Engineer: The target is a toxin from Vandammella animalimorsus, and the site spans helices and a neighbouring strand. The binder is a nanobody.

Target sequence: MPVNYQLTNQAVADLASIWEYSANQWGIAQAERYVRLIDQACQALGAGRLQGQSAEAIRSGYHKYVIGQHLLFYRHQGSNPLLIVRILHQRMDAARHLE

Starting nanobody: QVQLVESGGGLVQAGGSLRLSCAVSGRSFVLIPMGWFRQAPGKEREFVAGISWNKGKTYVADSAKGRFTISRDNAKNSVYLQMDSLKPEDTALYYCAARLVERLSSGTYRLGPGYWGQGTQVTVSS

Folding the sequences together gives this model.
């Protein structure tokens, strides 16, 4: 099955931290539901069913999309699937963490 | 085919110890996050302990703090739960869980499915 998106190493680490925090704070069911919500949003962005806003002011070529308490930062890769670069909490300073 | 295989469960007296193992069988890959969960009869499955993928930070549920220790061995693709000072209340079916992440030739990653083991029974008698 074609995959609509890919992740950077940093985005994988971000997702793992989100799952661990959610599982510890609210339990397994909540953590799994939240990770599924993020995955579904990433798939929809990659398939063109959702579109984020420009994050050009933070990094050239970047886009952002709000999901739950987080922002998905992503960019296009020509003919390759959409690349999720970071998954950052909404209260974080994105400019400091996109490098 | 990927499988998570738990082992190390059994019958033990209160105050005793057990060491649970969760090994990934199948192809080599990156795993995020591996953790232990348990379910007693008639209760919902609950989090016991977890270990972070990138820094090895551990999380232990309040009910198990000071008694259980989680660790991992990346060379063996395994996660361990050392259970000390066991109580009858720890009696449950213990599951490990992980989500696979496939590394692509481009150096990016593809999120894989989540996996649960079949569970290993821990029974603590008084």
């Amino acid at each position: 099955m074609p995959v609509n998106y890919q992740l950077t190493n940093q985005a994988v680490a971000d997702l793992a931290s989100i799952w661990e925090y959610s599982a510890n704070q609210w339990g397994i069911a909540q953590a799994e539901r939240y990770v599924r919500l993020i995955d579904q949003a990433c798939q929809a962005l990659g398939a063109g069913r959702l579109q984020g806003q420009s994050a050009e002011a933070i990094r050239s070529g970047y886009h952002k999309y709000v999901i739950g308490q987080h922002l998905l930062f992503y960019r296009h890769q020509g003919s390759n699937p959409l690349l999720i670069v970071r998954i950052l909490h909404q209260r974080m300073d994105a400019a400091r963490h996109l490098e | 085919q990927v499988q998570l295989v738990e082992s190390g469960g059994g019958l033990v007296q209160a105050g005793g110890s057990l060491r649970l193992s969760c090994a990934v069988s199948g192809r080599s890959f990156v795993l995020i996050p591996m953790g232990w969960f348990r379910q007693a009869p008639g209760k919902e499955r609950e989090f016991v302990a977890g270990i972070s993928w990138n820094k090895g930070k551990t999380y232990v549920a309040d009910s198990a703090k000071g008694r259980f220790t989680i660790s991992r061995d990346n060379a063996k693709n395994s996660v361990y739960l050392q259970m000390d000072s066991l109580k009858p209340e720890d009696t449950a079916l213990y599951y490990c869980a992980a989500r696979l992440v496939e590394r692509l030739s481009s150096g990016t990653y593809r999120l894989g499915p989540g996996y649960w083991g079949q569970g290993t029974q821990v029974t603590v008698s008084s």

Analyst: Structures and outcomes here are all computed, so each verdict comes from a prediction rather than an assay. Numbering runs sequentially along each chain, not by an antibody scheme. Each round mutates the reference, meaning the best design so far, and is compared with it.

Engineer: True or false: with W53Q/Y109E, the nanobody is predicted to bind less well.

Analyst: True, far less well. In the reference, binder Trp53 and Tyr109 both rest on target Val12, and Tyr109 pairs its backbone with target Leu7. The variant has no reliable placement. Losing aromatic packing is a plausible cause, but the two mutations can't be separated.

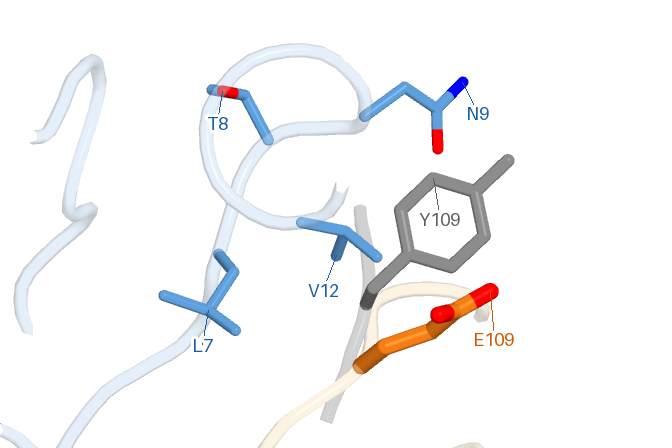
Y109E beside target Leu7, Thr8, Asn9 and Val12, with the old side chain gray, the new orange and the target blue. In every panel, a dashed line is a polar contact in that particular model; only those that persist from model to model count as bonds in the text.

Engineer: What does Y59N do to the modelled strength of the complex?

Analyst: Nothing notable, so the reference stays. Tyr59 in CDR2 lies against target Glu20 and Asn24, while the shorter asparagine makes no lasting contact. That packing seems dispensable in this design.

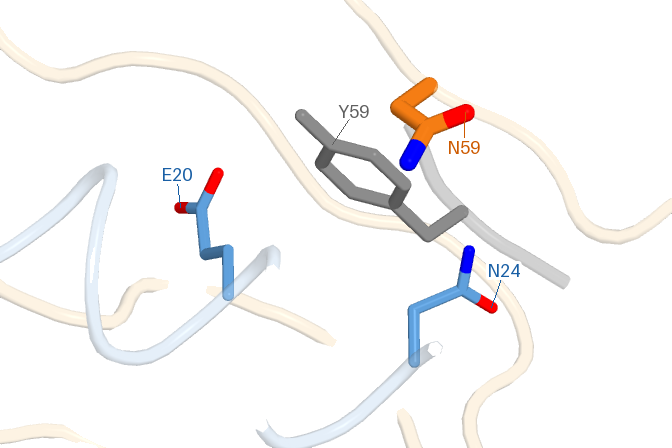
Y59N near target Glu20 and Asn24.

Engineer: What is the expected affinity change for I51N/L111V?

Analyst: A large decrease. In CDR3, Leu111 contacts target Leu15 and Asp39, whereas valine sits against target Tyr5 and Leu7. Binder Ile32 also leaves target Ala16. Binder Ile51 only grazes target Glu20 and asparagine loses that, though a polar residue here might also unsettle the nanobody's fold. Either mutation could be responsible.

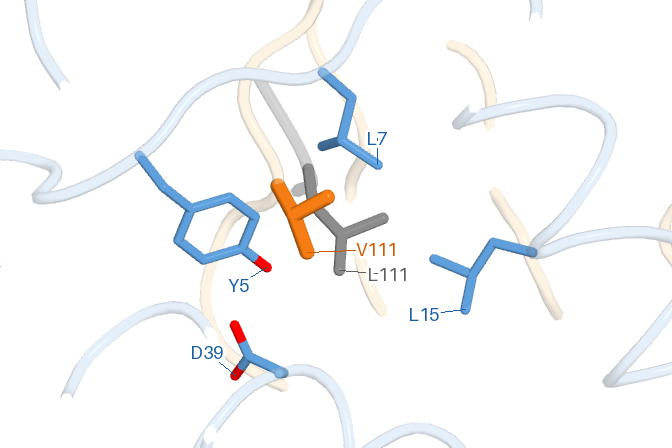
L111V among target Tyr5, Leu7, Leu15 and Asp39.

Engineer: What is the predicted net effect of Y59N/Y109W on binding?

Analyst: A net loss. Binder Trp109 keeps the backbone bond to target Leu7 and hydrogen-bonds to target Asn9, while binder Asn59 bonds to target Asn24. These contacts don't explain the loss. Since Y59N alone is neutral, I suspect the bulkier tryptophan.

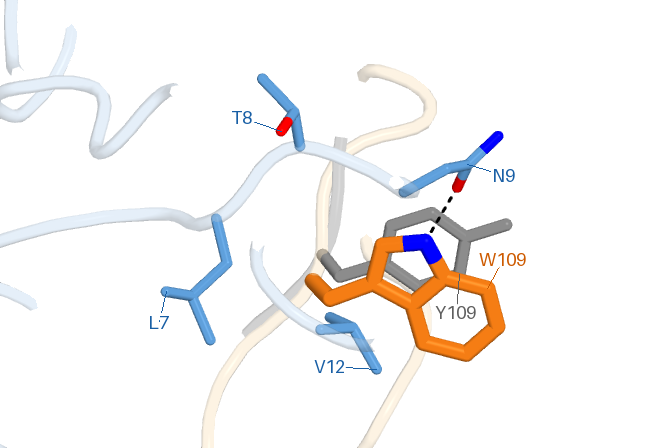
Y109W beside target Leu7, Thr8, Asn9 and Val12.

Engineer: Is S106D predicted to be a stronger binder than the reference?

Analyst: No, equivalent, and it isn't kept. Serine and aspartate at this CDR3 position both just brush target Gln6, so the added charge probably has little to act on.

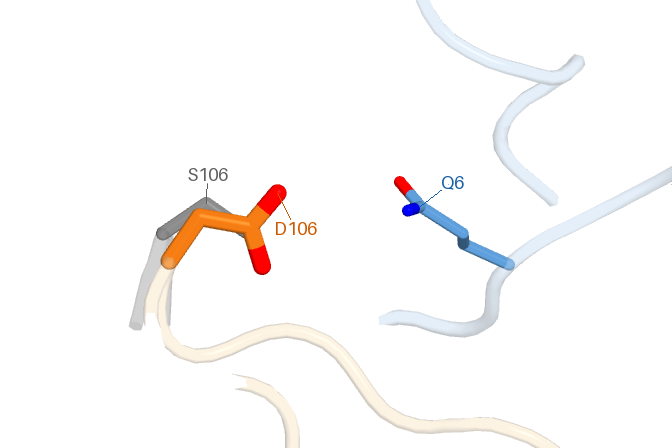
S106D near target Gln6.

Engineer: Is Y109R bad news for predicted binding?

Analyst: Yes, it suffers badly. Binder Tyr109 covers target Thr8, Asn9 and Val12, and with arginine no dependable arrangement emerges. A flexible, charged chain is probably a poor substitute for a flat ring against valine.

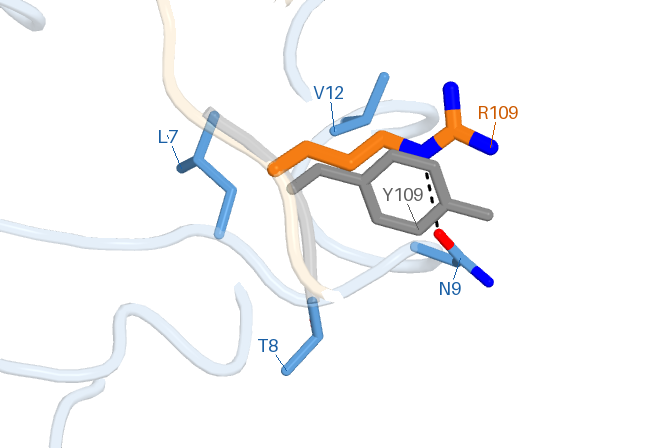
Y109R beside target Leu7, Thr8, Asn9 and Val12.

Engineer: True or false: Y109Q lowers predicted binding.

Analyst: True, and by a lot. Again the nanobody can't be placed with confidence. Glutamine is uncharged and could in principle make the same backbone bond to target Leu7, which points to the missing ring rather than charge alone.

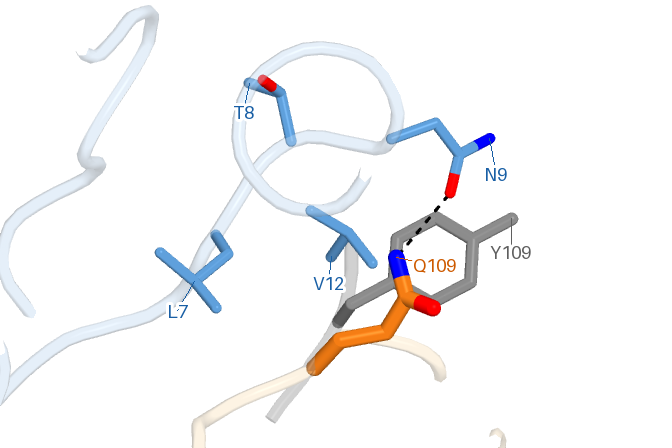
Y109Q beside target Leu7, Thr8, Asn9 and Val12.

Engineer: What does S52T/L111I do to the computed strength of the complex?

Analyst: It weakens it. Binder Ser52's backbone hydrogen bond to target Glu20 gives way to threonine packing against target Trp19 and Glu20. Binder Ile111 retains target Leu15 and Asp39 and adds a backbone bond to target Tyr5, but contacts with target Ala16, Asn24 and Leu83 drop away elsewhere. Both new side chains branch near the backbone, and either might shift the fit.

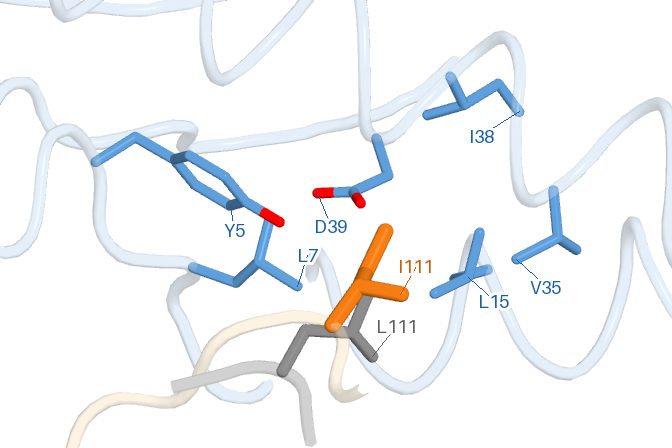
L111I among target Tyr5, Leu15, Val35 and Asp39.

Engineer: What affinity change is expected for P33A/R103L?

Analyst: An increase, so this becomes the reference. Ala33 in CDR1 meets target Trp19 as proline does, and CDR3 position 103 has no stable target contact either way. Elsewhere, binder Ile32 reaches target Trp19, binder Lys55 meets target Glu20, and binder Tyr59 hydrogen-bonds to target Asn24, while some packing on target Leu15, Ile28 and Leu83 goes. Removing proline may let the loop settle differently, but neither mutation is isolated.

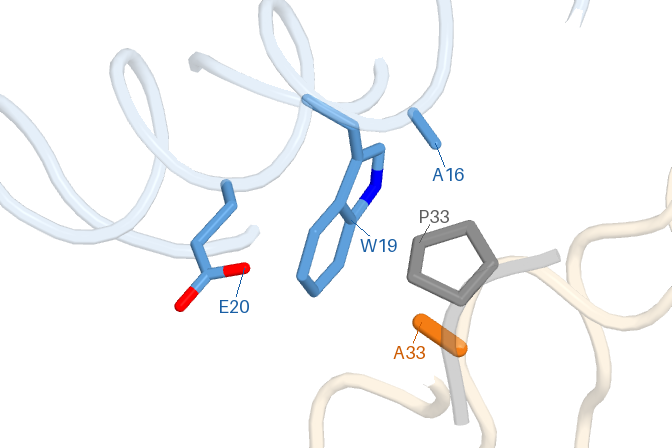
P33A near target Ala16, Trp19 and Glu20.

Engineer: What is the net effect on predicted binding when that reference takes R99K/L104F?

Analyst: A net loss. In CDR3, Lys99 preserves arginine's salt bridge to target Glu32 and avoids its close approach to the like-charged target Arg36. Binder Phe104 keeps target Gln6 and adds target Val3. That all looks harmless, so the contacts leave the loss unexplained.

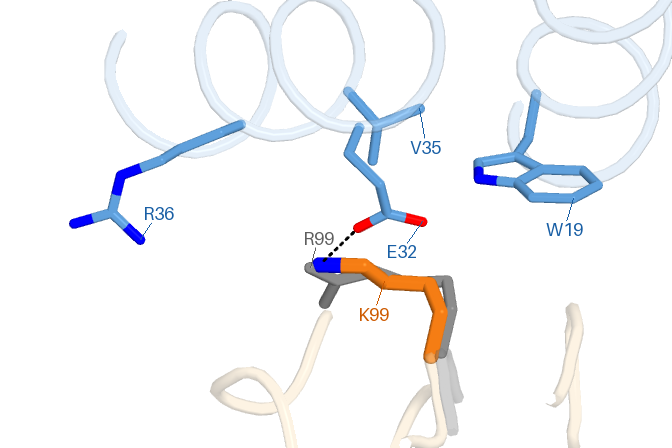
R99K among target Trp19, Glu32, Val35 and Arg36.

Engineer: Is V101F/G114P modelled as a stronger binder?

Analyst: Yes, stronger, and both mutations carry forward. Val101 in CDR3 reaches only target Val12, while phenylalanine spreads across target Leu7, Val12, Leu15 and Ala16. Filling that hydrophobic patch is a likely benefit, although binder Tyr109 loses target Asn9. Binder Pro114 only skims target Glu32 but could stiffen the loop, so the credit stays with the pair.

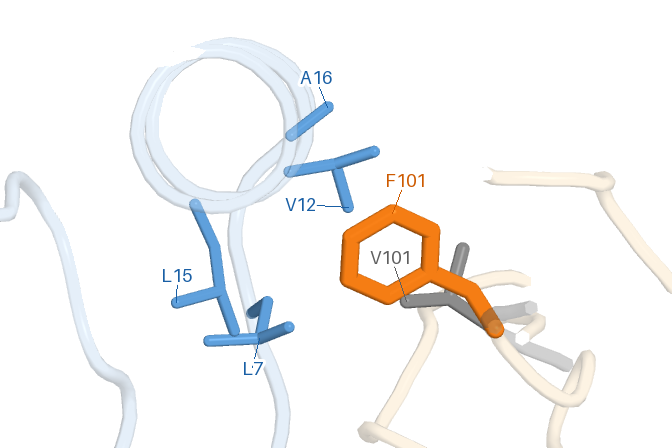
V101F against target Leu7, Val12, Leu15 and Ala16.

Engineer: Plainly, is R99H/F101E bad news for modelled binding?

Analyst: Yes, it falls sharply, with no trustworthy pose. Glutamate would put a charge into the hydrophobic patch that binder Phe101 covers, and the shorter, mostly neutral histidine would probably lose the salt bridge to target Glu32.

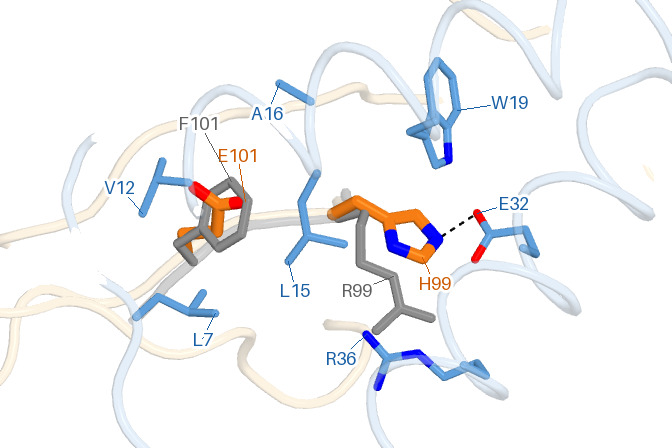
R99H/F101E near target Leu7, Val12, Leu15 and Glu32.

Engineer: True or false: R99K/F101V is expected to bind less well than the reference.

Analyst: True, it is predicted to be weaker. Binder Lys99 still pairs with target Glu32 and also touches target Trp19, but binder Val101 retreats to target Val12 alone. That fits a benefit from the ring, though lysine appears in an earlier loss too and may contribute.

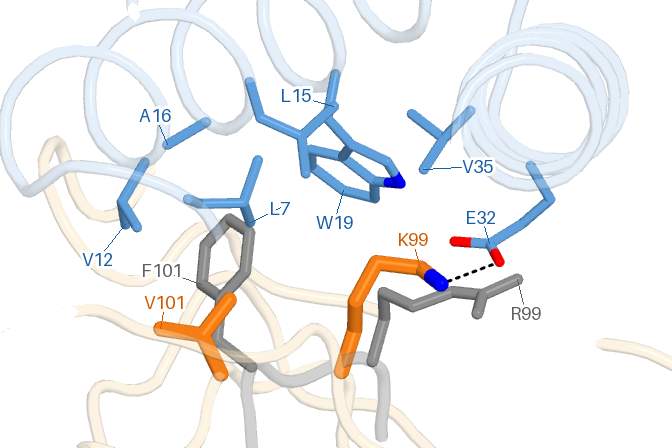
R99K/F101V near target Val12, Leu15, Trp19 and Glu32.

Engineer: What does I32L do to the predicted strength of the complex?

Analyst: It strengthens it, giving a new reference. Ile32 in CDR1 now touches only target Trp19, while leucine reaches both that ring and target Ala16. The side chains are the same size, so moving the branch outward probably fits this helix face better.

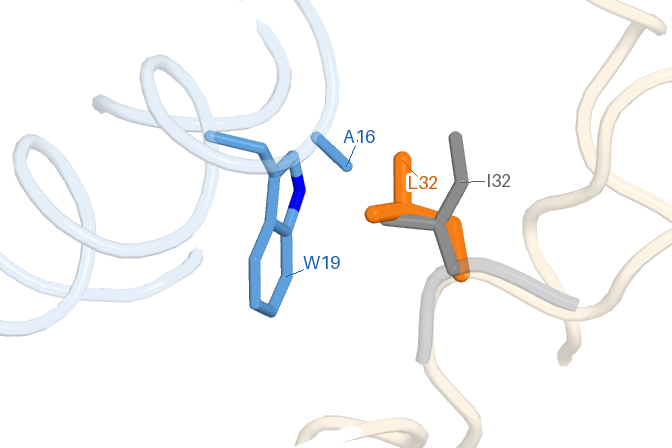
I32L against target Ala16 and Trp19.

Engineer: What is the expected affinity change for K55Y/K57R?

Analyst: None to speak of, so neither is kept. In CDR2, Tyr55 leans on target Glu20 as lysine does, and Arg57 turns a glancing contact with target Asn24 into packing and a hydrogen bond. That bond may do little more than replace one with water.

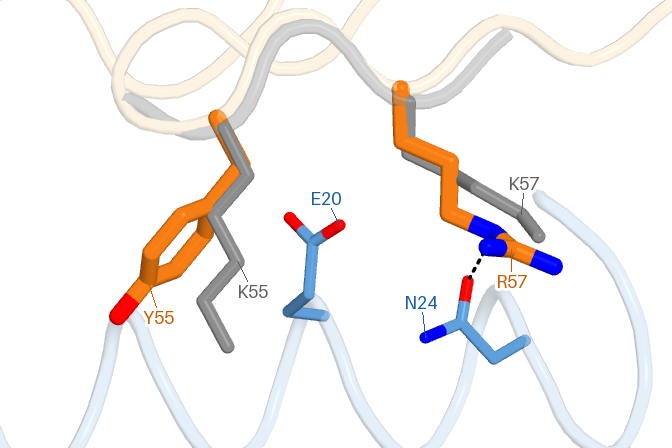
K55Y/K57R near target Glu20 and Asn24.

Engineer: What is the computed net effect of Y109K on binding?

Analyst: A large net loss. Binder Tyr109 holds target Leu7 through its backbone and packs against target Val12, while the lysine variant has no credible placement. Lysine's long carbon chain apparently can't stand in for the ring.

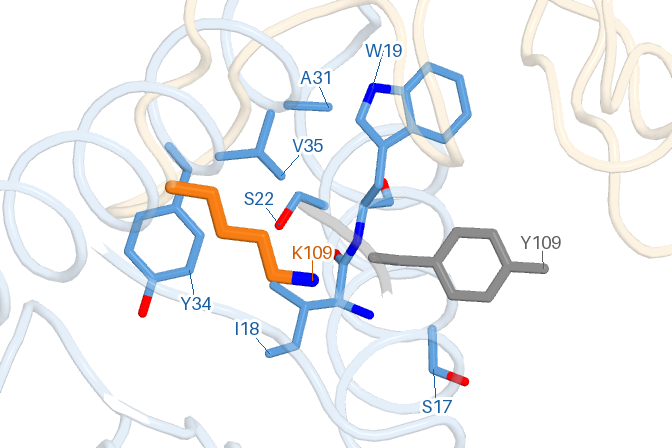
Y109K laid onto the earlier design's pose, with target Ile18, Trp19, Tyr34 and Val35.

Engineer: Is R110K expected to bind more strongly than the reference?

Analyst: No, about equally, and the reference stands. Both residues at this CDR3 position lie against target Tyr5, suggesting that either long, positive side chain will do.

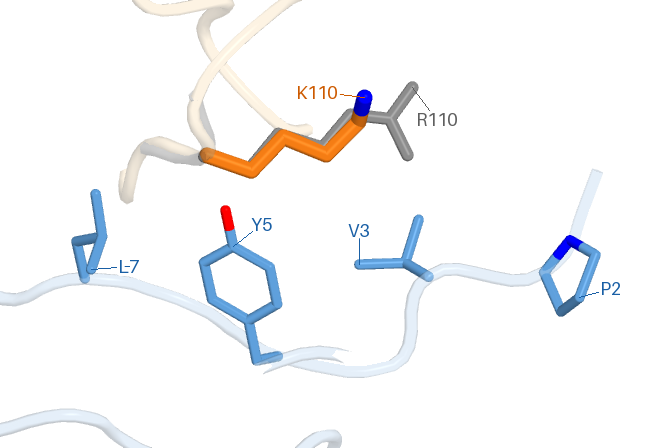
R110K near target Pro2, Val3, Tyr5 and Leu7.

Engineer: Is S52K/Y59L bad news for predicted binding?

Analyst: Yes, it suffers heavily, and the pose becomes uncertain. In the reference, binder Ser52 hydrogen-bonds to target Glu20, and binder Tyr59 now spans target Trp19, Ala23, Asn24 and Ile28. Lysine may be too long despite its complementary charge, and leucine lacks the hydroxyl to bond with target Asn24. Their shares in the loss are unknown.

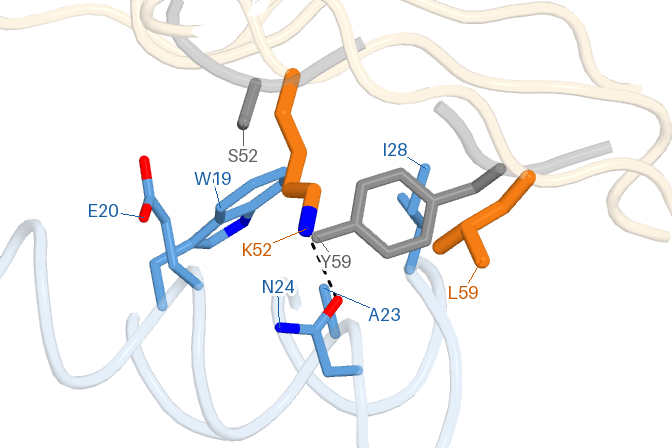
S52K/Y59L near target Trp19, Glu20, Ala23, Asn24 and Ile28.

Engineer: Which design comes out best overall?

Analyst: The one carrying I32L/P33A/V101F/R103L/G114P. It is predicted to bind far better than the start, with a confidently modelled interface.

Final sequence: QVQLVESGGGLVQAGGSLRLSCAVSGRSFVLLAMGWFRQAPGKEREFVAGISWNKGKTYVADSAKGRFTISRDNAKNSVYLQMDSLKPEDTALYYCAARLFELLSSGTYRLGPPYWGQGTQVTVSS

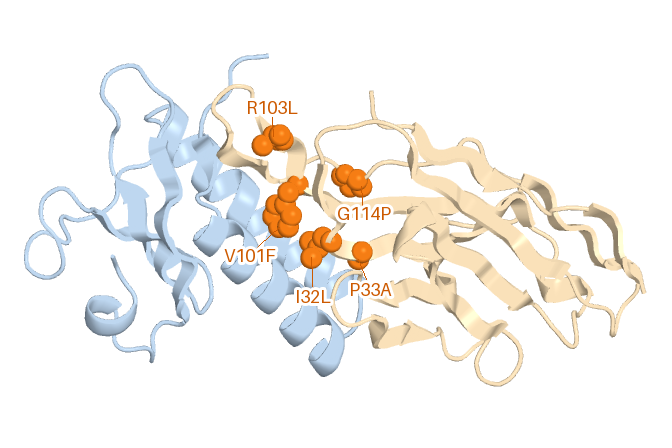
The whole final complex, target pale blue and binder pale orange, with side chains that differ from the start as orange spheres.

Engineer: So what does this target want from a binder?

Analyst: The predictions favor hydrophobic cover for the target's helix face and adjoining strand. That means binder Tyr109 on target Val12 with its backbone paired to target Leu7, binder Phe101 over target Leu7, Val12 and Leu15, and binder Leu32 and Ala33 at target Trp19. Binder Leu111 adds packing on target Leu15, Val35 and Asp39.

Around that core, they favor keeping binder Arg99 opposite target Glu32, a small Ser52 at target Glu20, and Tyr59 at target Asn24, though that evidence comes from paired mutations and Tyr59 is dispensable early on. Binder positions 55, 57, 106 and 110 tolerate the substitutions tried. Above all, the predictions argue against replacing binder Tyr109 with a charged or flexible polar residue. Less certainly, they disfavor tryptophan there, charge at binder position 101, extra bulk at 52, and valine or isoleucine at 111.